Biochemist: How does a small helical protein grip a site where greasy leucine and isoleucine side chains lie among lysines and arginines? The target is a YqaJ viral recombinase domain-containing protein from Mycoplasmatota.

The target sequence: MKRYYYNNKDYFIDKVNKKVIINPELHQKLLNKECVYPYTNFKYGYKKIGGSSLGDILKSTAFSSPFKAFCNYAYLAPKPLIKKYINAGIAIEPKVIDLIDKTLNKNKKDNEPRYDVRGIKAEDYNYNYFKDYDDLINGVPDGLLYYKNYTVLLEIKTAGETKYSTWLNGVPENYKKQAQLYAYILGIQKYWIVTTFLKEEDYFDPENYPINQRRLKKFAFEVNVEEAKDDLEYAKNWYKQFIYKGESPEYNTTRDGELLEYLECENEEQWAALIVKWKKLGKCDPDFEG

The starting minibinder: SDDEILDEELREAFKEIQKKFKKAGSNSKGRKEYKEALNKMIGLLSLASLKSDDDDEDKLIDELVDKIESMKEDPSSNYDEFEDLFKKFMKKR

This is the structural model for those sequences.
Amino acid sequence: MKRYYYNNKDYFIDKVNKKVIINPELHQKLLNKECVYPYTNFKYGYKKIGGSSLGDILKSTAFSSPFKAFCNYAYLAPKPLIKKYINAGIAIEPKVIDLIDKTLNKNKKDNEPRYDVRGIKAEDYNYNYFKDYDDLINGVPDGLLYYKNYTVLLEIKTAGETKYSTWLNGVPENYKKQAQLYAYILGIQKYWIVTTFLKEEDYFDPENYPINQRRLKKFAFEVNVEEAKDDLEYAKNWYKQFIYKGESPEYNTTRDGELLEYLECENEEQWAALIVKWKKLGKCDPDFEG
Amino acid sequence: SDDEILDEELREAFKEIQKKFKKAGSNSKGRKEYKEALNKMIGLLSLASLKSDDDDEDKLIDELVDKIESMKEDPSSNYDEFEDLFKKFMKKR
């Protein structure tokens, strides 16, 4: 299903207070997980906290949007407009996990302790690794590394080569917050963000990414327990404040402009017209279907 | 140890860069082979960075990668500095 909900039917835009209000009847169905996919018996409700939207809740960067996080959790956001970055991440992540495993264990003797490096497949955990840890937190770490008596949570990133110097001066805070919170929830004291840096041509054929000829950098961190504890409590209180109420945080007309264009669509015809506009302006892939 | 094999690969890649540098200005094939040798060194330096727990070593690796990237654009750019820095890096290991 490409689009769930429309303006003035499933939700309402309050332009005076700059927020979105979910239709009360829909809101109750979402809270109770009573919404039904067309042509199936599968039921769904509001999404849990997790993924890239966590950084938005925590206001981890200048571009963070708690409004965008709300819309994502309420099925009020479009699919990604540009897919090459996601496709590269999917194709390259297993290659990085394999590289870590082979590099750290290369030429170890039979009596030497080995690193146990595990990529985590989201489908093996029904897209929620944290099911038994928390009712509101959802997510899947990219991997885990076990060595002797300690564990490291692994988060794998791909970035363009022009970002390399920027990353050396500081890993993006939203990625740190996400990895740190995942590690904290699992009781893990260490996390690595391992990033490989792509040339533009690599986005056209990520399946054949020449990982041994590209820059790769490990950024190693220890969990700040007090920060992670505060972040988790903040995120849970945020979810109760907005999702349970069915009313969004305040939006910003500049920061959230494209999302607001999407949200103003009242029907399929208006959505189709917006897609044509976005394609003409180069804001989405030429084959974007919505 | 596992560092000994990586160190040998690093030394071999360094010798290959020196060899290909001599022909890097001669023709497009020489230039291409030089870039390939440089790319192999970047890959090995990335492995060294992955294994490293030493901040000073990490800084040397970062500097080496910066020199190599300039050498891809202009073969002689920072070449002497790269050689000196690589020898310093290997001596520290």
């Amino acid at each position: 299903m490409k689009r769930y909900y429309y303006n003035n039917k499933d939700y309402f835009i309050d332009k005076v207070n700059k927020k979105v209000i979910i239709n009360p009847e829909l809101h109750q169905k979402l809270l109770n997980k009573e919404c039904v996919y067309p042509y199936t018996n599968f039921k769904y409700g509001y999404k849990k906290i997790g993924g890239s939207s966590l950084g938005d809740i925590l206001k981890s960067t200048a571009f963070s949007s708690p409004f965008k996080a709300f819309c994502n959790y309420a099925y009020l956001a479009p699919k990604p407009l540009i897919k090459k970055y996601i496709n590269a991440g999917i194709a390259i992540e297993p290659k990085v996990i394999d590289l870590i495993d082979k590099t750290l264990n290369k030429n170890k003797k039979d009596n030497e302790p080995r690193y146990d490096v595990r990529g985590i497949k989201a489908e093996d955990y029904n897209y929620n690794y944290f099911k038994d840890y928390d009712d509101l937190i959802n997510g899947v770490p990219d991997g885990l590394l076990y060595y002797k008596n300690y564990t490291v949570l692994l988060e794998i990133k791909t970035a363009g080569e022009t970002k390399y110097s920027t990353w050396l001066n500081g890993v993006p805070e939203n990625y740190k917050k996400q990895a740190q919170l995942y590690a904290y929830i699992l009781g893990i004291q260490k996390y690595w963000i391992v990033t490989t840096f792509l040339k533009e041509e690599d986005y056209f054929d990520p399946e054949n990414y020449p990982i041994n000829q590209r820059r790769l950098k490990k950024f190693a961190f220890e969990v700040n327990v007090e920060e992670a504890k505060d972040d988790l409590e903040y995120a849970k209180n945020w979810y109760k404040q907005f999702i349970y109420k069915g009313e969004s945080p305040e939006y910003n007309t500049t920061r959230d402009g494209e999302l607001l264009e999407y949200l103003e669509c009242e029907n399929e015809e208006q959505w189709a017209a917006l897609i044509v506009k976005w394609k003409k302006l180069g804001k989405c892939d030429p084959d974007f279907e919505g | 140890s596992d560092d000994e094999i990586l160190d040998e690969e690093l030394r071999e890649a360094f010798k290959e860069i020196q060899k290909k540098f001599k022909k890097a200005g001669s023709n497009s094939k020489g230039r291409k082979e030089y870039k390939e040798a440089l790319n192999k060194m970047i890959g090995l330096l990335s492995l060294a960075s992955l294994k490293s727990d030493d901040d000073d070593e990490d800084k040397l690796i970062d500097e080496l990668v910066d020199k190599i990237e300039s050498m891809k654009e202009d073969p002689s750019s920072n070449y002497d500095e790269f050689e000196d820095l690589f020898k310093k890096f290997m001596k520290k290991r």

Structural biologist: It must cover the nonpolar surface while accommodating those charges. All structures here are modeled, so every effect on binding is a prediction, not a measurement. Residues numbered up to 93 are the binder's; all higher numbers belong to the target.

Biochemist: The first trial is p.Ile42Val/p.Leu47Met/p.Leu50Arg, in binder helix 2. Ile42 rests against the target's Arg215, Leu47 against Leu99 and Thr103, and Leu50 against Ile100, Thr103, Leu216 and Lys218. What happens?

Structural biologist: It ranks far worse than the start, with no reliable placement on the target. Arginine probably suits Leu50's largely nonpolar surroundings badly, though the other mutations may contribute.

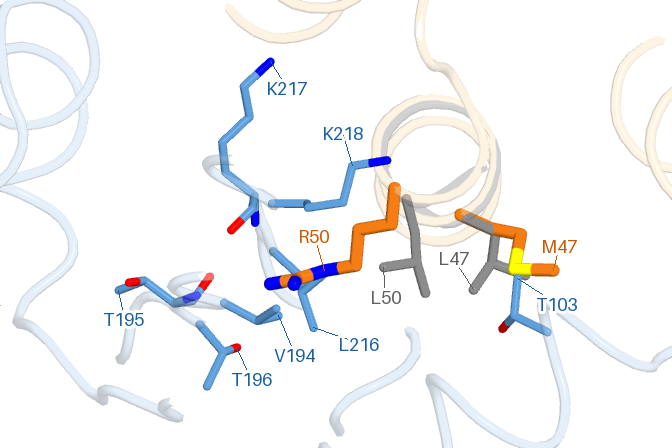
Mutations p.Leu50Arg/p.Leu47Met, overlaid on the earlier pose near Thr103, Leu216 and Lys218, with old side chains gray, new ones orange and target residues blue. Only one of the repeated predictions is pictured each time, with dashes for its possible hydrogen bonds; only those that persist from model to model count as bonds in the text.

Biochemist: What about p.Asp2Tyr/p.Ile5Gln/p.Ser46Val? In helix 1, Asp2 grazes Leu104, Lys106 and Asn107, and Ile5 meets Asn107. Ser46, in helix 2, hydrogen-bonds to the backbone of Arg214 and Leu216.

Structural biologist: The predicted effect is strongly negative, and the docking is uncertain. Valine has no hydroxyl to make Ser46's bonds, one plausible cause.

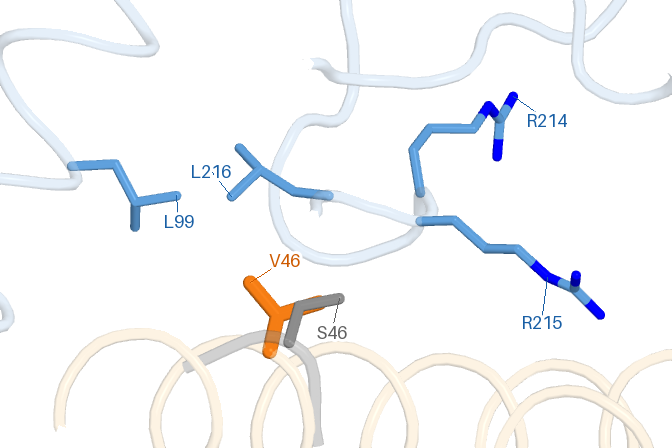
Mutation p.Ser46Val beside target Arg214, Arg215 and Leu216.

Biochemist: In helix 3, Asp62 hydrogen-bonds to Tyr164, touches Leu168 and pairs with Lys217. Glu69 pairs with Arg215 but lies near the like-charged Glu161. How does p.Asp62Ala/p.Glu69Arg fare?

Structural biologist: It comes out far behind in the prediction, without a trustworthy pose. Removing both carboxylates presumably weakens the attraction to this basic stretch.

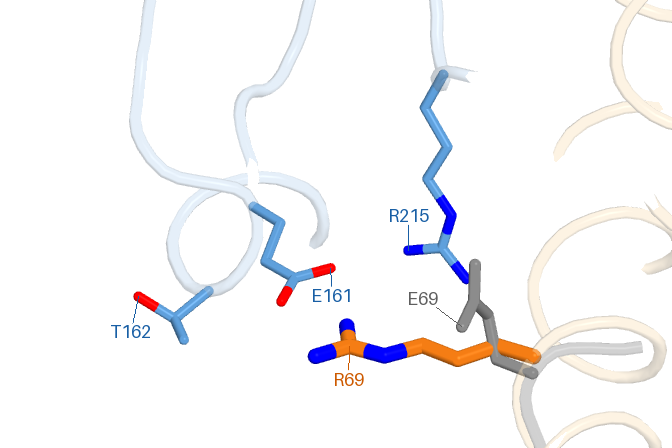
Mutation p.Glu69Arg near target Glu161 and Arg215.

Biochemist: And p.Leu50His/p.Asp53Met? Leu50 sits among Ile100, Thr103 and Leu216, while Asp53, in a loop, forms a salt bridge with Lys218.

Structural biologist: This is a much poorer predicted binder, with no dependable arrangement. The polar ring may fit badly, and methionine cannot form the salt bridge.

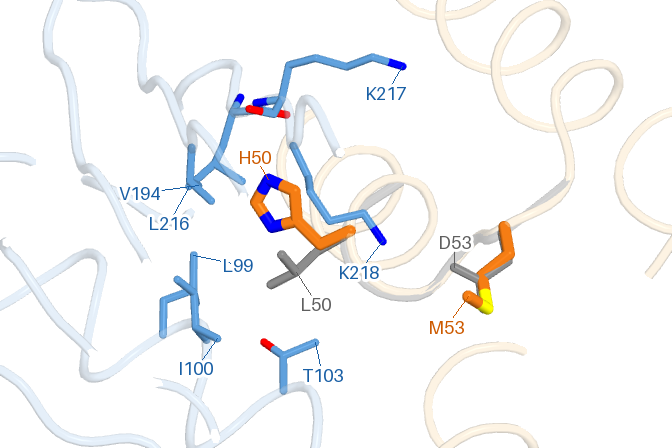
Mutations p.Leu50His/p.Asp53Met, overlaid on the earlier pose near Ile100, Leu216 and Lys218.

Biochemist: What does p.Leu50Lys do alone, in that same cluster of target side chains?

Structural biologist: It ranks far worse, and its position is unresolved. Here one mutation is enough, probably because it puts a positive charge against hydrophobic residues and close to Lys218.

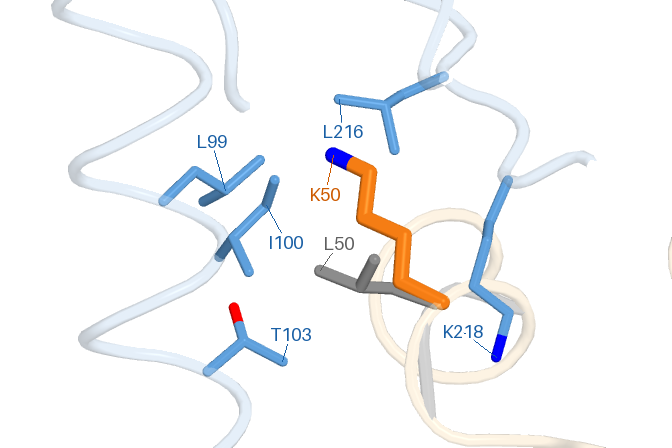
Mutation p.Leu50Lys, overlaid on the earlier pose among target Leu99, Ile100, Thr103, Leu216 and Lys218.

Biochemist: Then p.Asn39Gln/p.Leu50Trp/p.Asp62Glu? Asn39 in helix 2 lies against Gln213, Leu50 covers the nonpolar patch, and Asp62 engages Tyr164 and Lys217.

Structural biologist: Again the predicted effect is heavily negative, with no credible complex. Tryptophan may be too bulky despite being hydrophobic, but the other side chains also grow, so the cause is unclear.

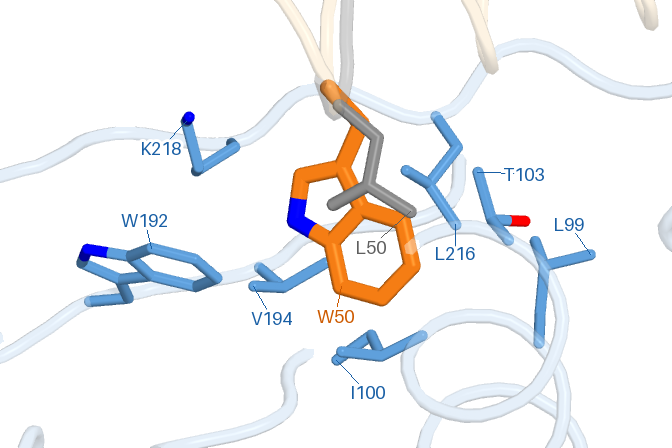
Mutation p.Leu50Trp, overlaid on the earlier pose near target Ile100, Trp192 and Leu216.

Biochemist: Ser49 in helix 2 only brushes Lys217 and Lys218. What comes of p.Ser49Asp?

Structural biologist: It ranks better and becomes the working design. Asp49 forms a salt bridge with Lys217 and a hydrogen bond to the backbone of Lys218. These likely outweigh the loss of Asp53's salt bridge with Lys218. Leu50 also trades its packing against Lys218 for Leu99.

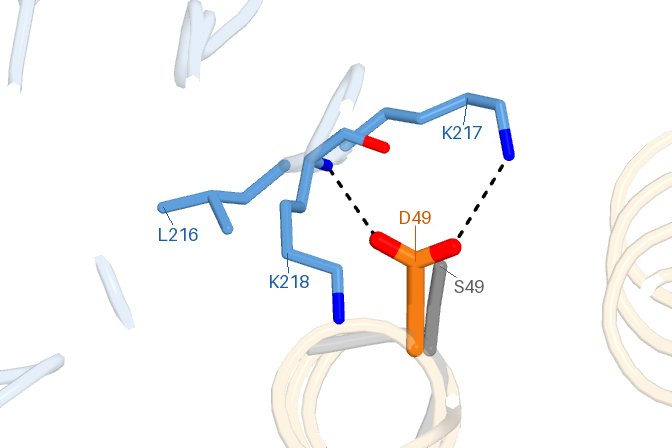
Mutation p.Ser49Asp beside target Leu216, Lys217 and Lys218.

Biochemist: On that background, take p.Ile5Ala/p.Ser46Asn/p.Asp62Leu. Ile5 touches Asn107, Ser46 bonds to the target backbone, and Asp62 meets Leu168 and pairs with Lys217.

Structural biologist: The variant falls far behind in the prediction. Asn46 keeps the backbone bonds, but Ala5 scarcely reaches Asn107, and Leu62 touches Leu168 and Lys217 without a salt bridge. Those losses seem the likelier causes.

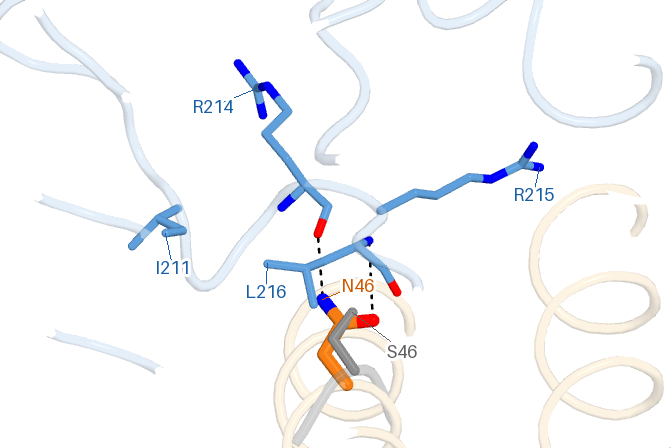
Mutation p.Ser46Asn near target Ile211, Arg214 and Leu216.

Biochemist: How about p.Gly43Phe/p.Ser46Asn/p.Leu47Gln, all in helix 2? Gly43 hardly contacts Asn212, Ser46 holds the backbone of Arg214 and Leu216, and Leu47 lies against Leu99 and Thr103.

Structural biologist: This is a better predicted binder, and all three mutations enter the working design. Phe43 settles against Asn212, Asn46 preserves the backbone bonds, and Gln47 keeps Thr103 while hydrogen-bonding to Lys106. Added surface and polar contact may outweigh losses elsewhere, including Glu69's salt bridge with Arg215, but no mutation earns the credit alone.

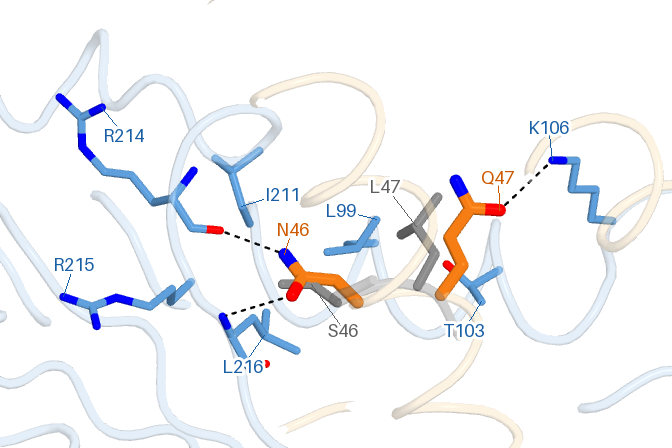
Mutations p.Ser46Asn/p.Leu47Gln near target Thr103, Lys106, Arg214 and Leu216.

Biochemist: Asp2 sits at the fringe of Lys106 and Asn107. What does p.Asp2Glu do?

Structural biologist: It ranks about the same and is not kept. Glu2 approaches the like-charged Glu112, apparently at little cost in such a peripheral position.

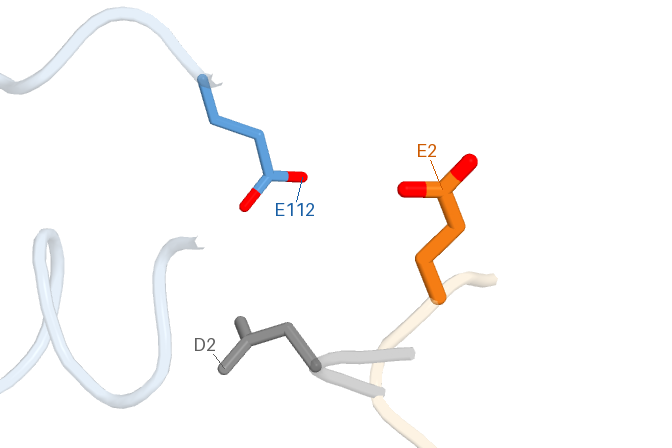
Mutation p.Asp2Glu near target Glu112, with the old binder overlaid on the new pose.

Biochemist: And p.Phe43Leu/p.Lys51Tyr/p.Asp62Met? Phe43 contacts Asn212, Lys51 in helix 2 contacts Thr103, and Asp62 touches Leu168 and pairs with Lys217.

Structural biologist: The predicted effect is sharply negative. Leu43 still meets Asn212, and Tyr51 reaches Leu104 and bonds to Thr103's backbone. However, Met62 retains only Leu168, and Asn46 loses its bond to Leu216. New salt bridges from Asp58 to Lys217 and Asp66 to Arg215 apparently cannot compensate.

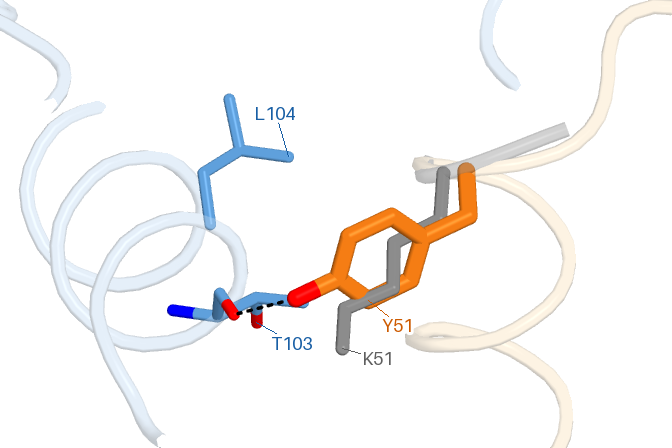
Mutation p.Lys51Tyr beside target Thr103 and Leu104.

Biochemist: Consider p.Phe43Ile/p.Gln47Leu/p.Asp62Glu, where the old residues engage Asn212, Thr103 with Lys106, and Leu168 with Lys217, respectively.

Structural biologist: It ranks far worse, and no convincing pose emerges. Leucine cannot make Gln47's hydrogen bond, and glutamate may be too long at 62 even with the same charge. Neither explanation is isolated.

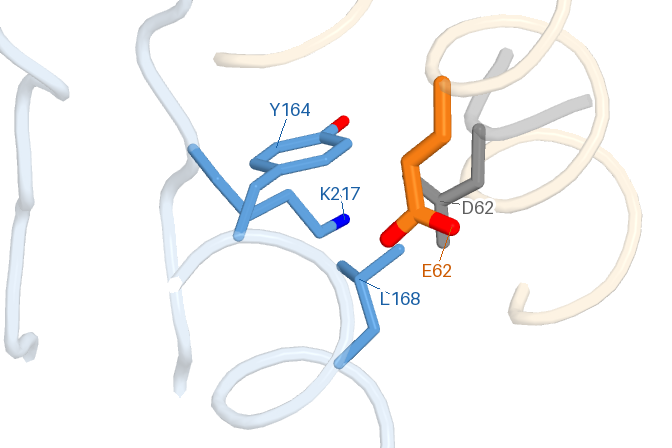
Mutation p.Asp62Glu near target Tyr164, Leu168 and Lys217.

Biochemist: What of p.Asp2Arg/p.Ile42Ser? Asp2 skims Lys106 and Asn107, and Ile42 now only grazes Arg214 and Arg215.

Structural biologist: The prediction is essentially level, so the working design stays. Neither new residue holds a lasting contact, though Lys51 gains Leu104. There was probably little to lose at either position.

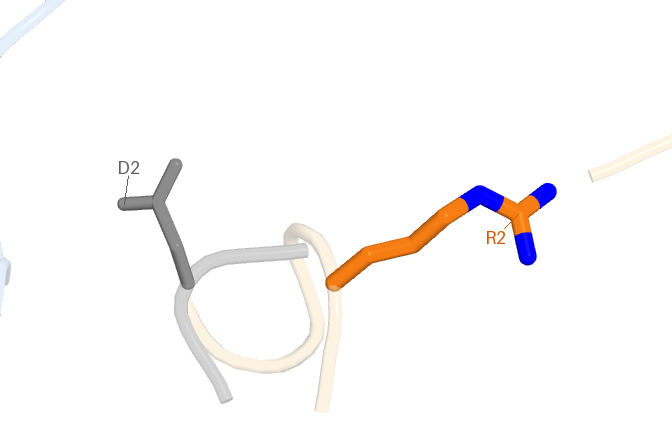
Mutation p.Asp2Arg, with the old binder overlaid on the new pose and no target residue close enough to show.

Biochemist: Phe43 leans on Asn212. How does p.Phe43His compare?

Structural biologist: The predicted effect is about neutral, and phenylalanine stays. His43 keeps the contact and adds a hydrogen bond to Asn212, while Asn39 and Lys72 bond to Gln213 and Glu69 pairs with Lys199. Either ring seems to serve; the contacts do not explain why the extra bonds bring no gain.

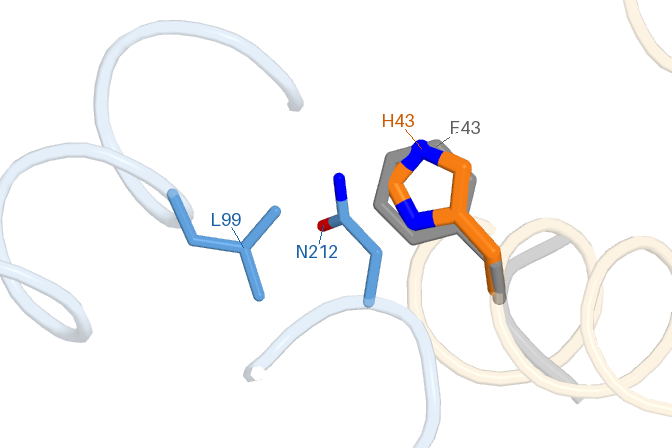
Mutation p.Phe43His near target Leu99 and Asn212.

Biochemist: Next is p.Ile42Leu/p.Val65Gly. Ile42 just skirts Arg214 and Arg215, while Val65 in helix 3 presses against Arg215.

Structural biologist: It comes out ahead in the prediction, and both mutations join the working design. Leu42 lies against both arginines, while Gly65 hardly touches Arg215. Asp62 gains hydrogen bonds to Tyr164 and, through its backbone, to Arg215, which also pairs with Asp66. Removing valine may make room for that network, although leucine's share cannot be separated.

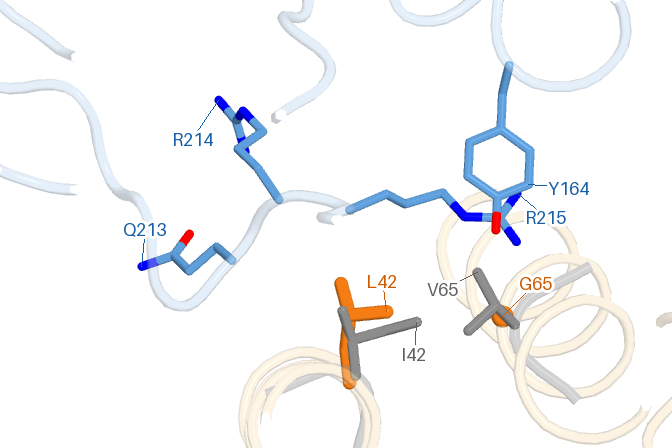
Mutations p.Ile42Leu/p.Val65Gly near target Tyr164, Arg214 and Arg215.

Biochemist: What about p.Asp62Leu/p.Met71Val/p.Asp80Lys? Asp62 engages Tyr164, Leu168, Arg215 and Lys217. Met71 in helix 3 and Asp80 in helix 4 have no persistent target partners.

Structural biologist: That is a far poorer predicted binder. Leu62 keeps the backbone bond and touches Leu168 and Lys217, but loses the Tyr164 bond and the salt bridge. Asp58 picks up Lys217, while Glu69 lets go of Lys199 and Arg215. Val71 and Lys80 stay off the interface, which points toward position 62, though they could affect the binder's fold.

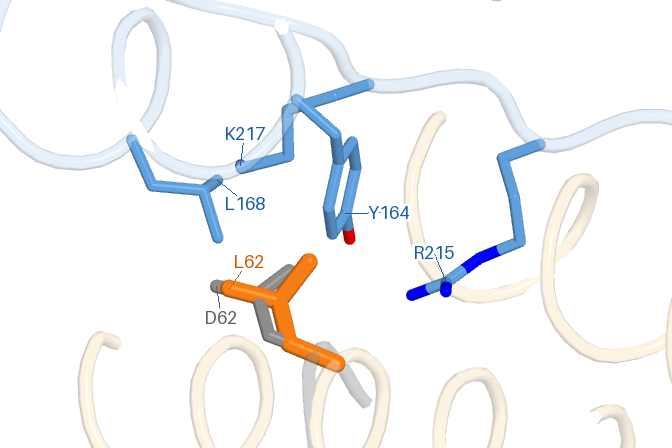
Mutation p.Asp62Leu among target Tyr164, Leu168, Arg215 and Lys217.

Biochemist: And p.Asn46Ala/p.Glu69Lys? Asn46 bonds to the backbone of Arg214 and Leu216. Glu69 pairs with Lys199, touches Arg215 and sits near Glu161.

Structural biologist: It ranks worse. Ala46 only brushes Leu216, and Lys69 only brushes Glu161. Relieving the like-charge contact probably does not repay the lost hydrogen bonds and salt bridge.

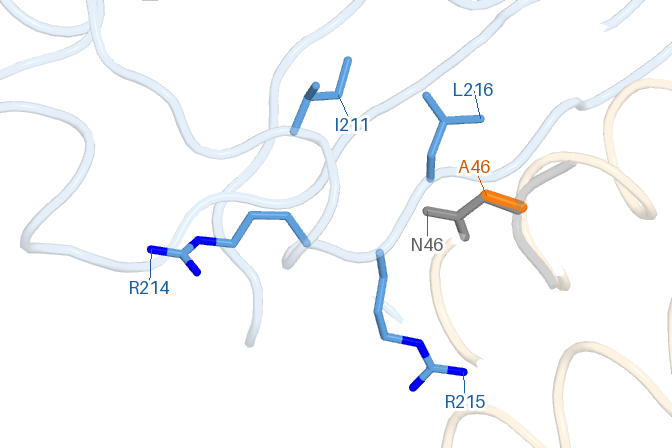
Mutation p.Asn46Ala near target Arg214, Arg215 and Leu216.

Biochemist: Which design is best overall?

Structural biologist: The working design, carrying p.Ile42Leu/p.Gly43Phe/p.Ser46Asn/p.Leu47Gln/p.Ser49Asp/p.Val65Gly. It ranks far better than the start, and its interface is confidently predicted.

Its sequence: SDDEILDEELREAFKEIQKKFKKAGSNSKGRKEYKEALNKMLFLLNQADLKSDDDDEDKLIDELGDKIESMKEDPSSNYDEFEDLFKKFMKKR

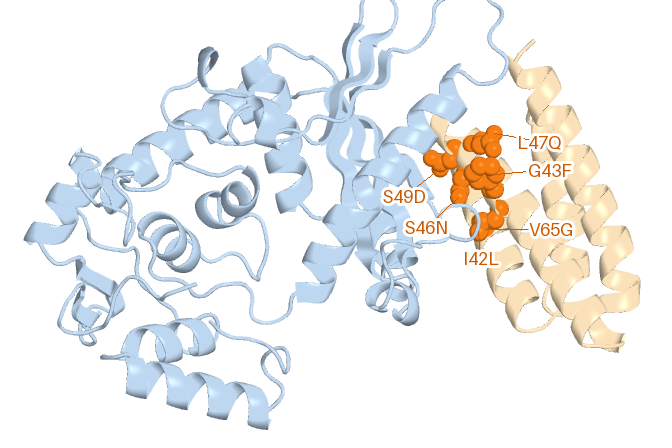
The final complex, with the target pale blue, the binder pale orange and side chains that differ from the start as orange spheres.

Biochemist: So what does this target want from a binder?

Structural biologist: The predictions favor a hydrophobic anchor with polar partners around it. In helix 2, that means leucine at 50 against the target's Leu99, Ile100, Thr103 and Leu216, aspartate at 49 for Lys217 and the Lys218 backbone, and asparagine or serine at 46 for the backbone of Arg214 and Leu216. Phenylalanine or histidine suits 43, beside Asn212. Gln47, Leu42 and Gly65 are favored as parts of combinations, while position 2 seems tolerant.

In helix 3, the predictions favor aspartate at 62 for Tyr164 and Lys217, with acidic residues at 66 and 69 facing Arg215 and Lys199. The clearest thing to avoid is lysine at 50. Other charged or bulky residues there, any replacement of Asp62, a nonpolar residue at 46 and a positive charge at 69 also look unfavorable, though each appears only alongside other mutations.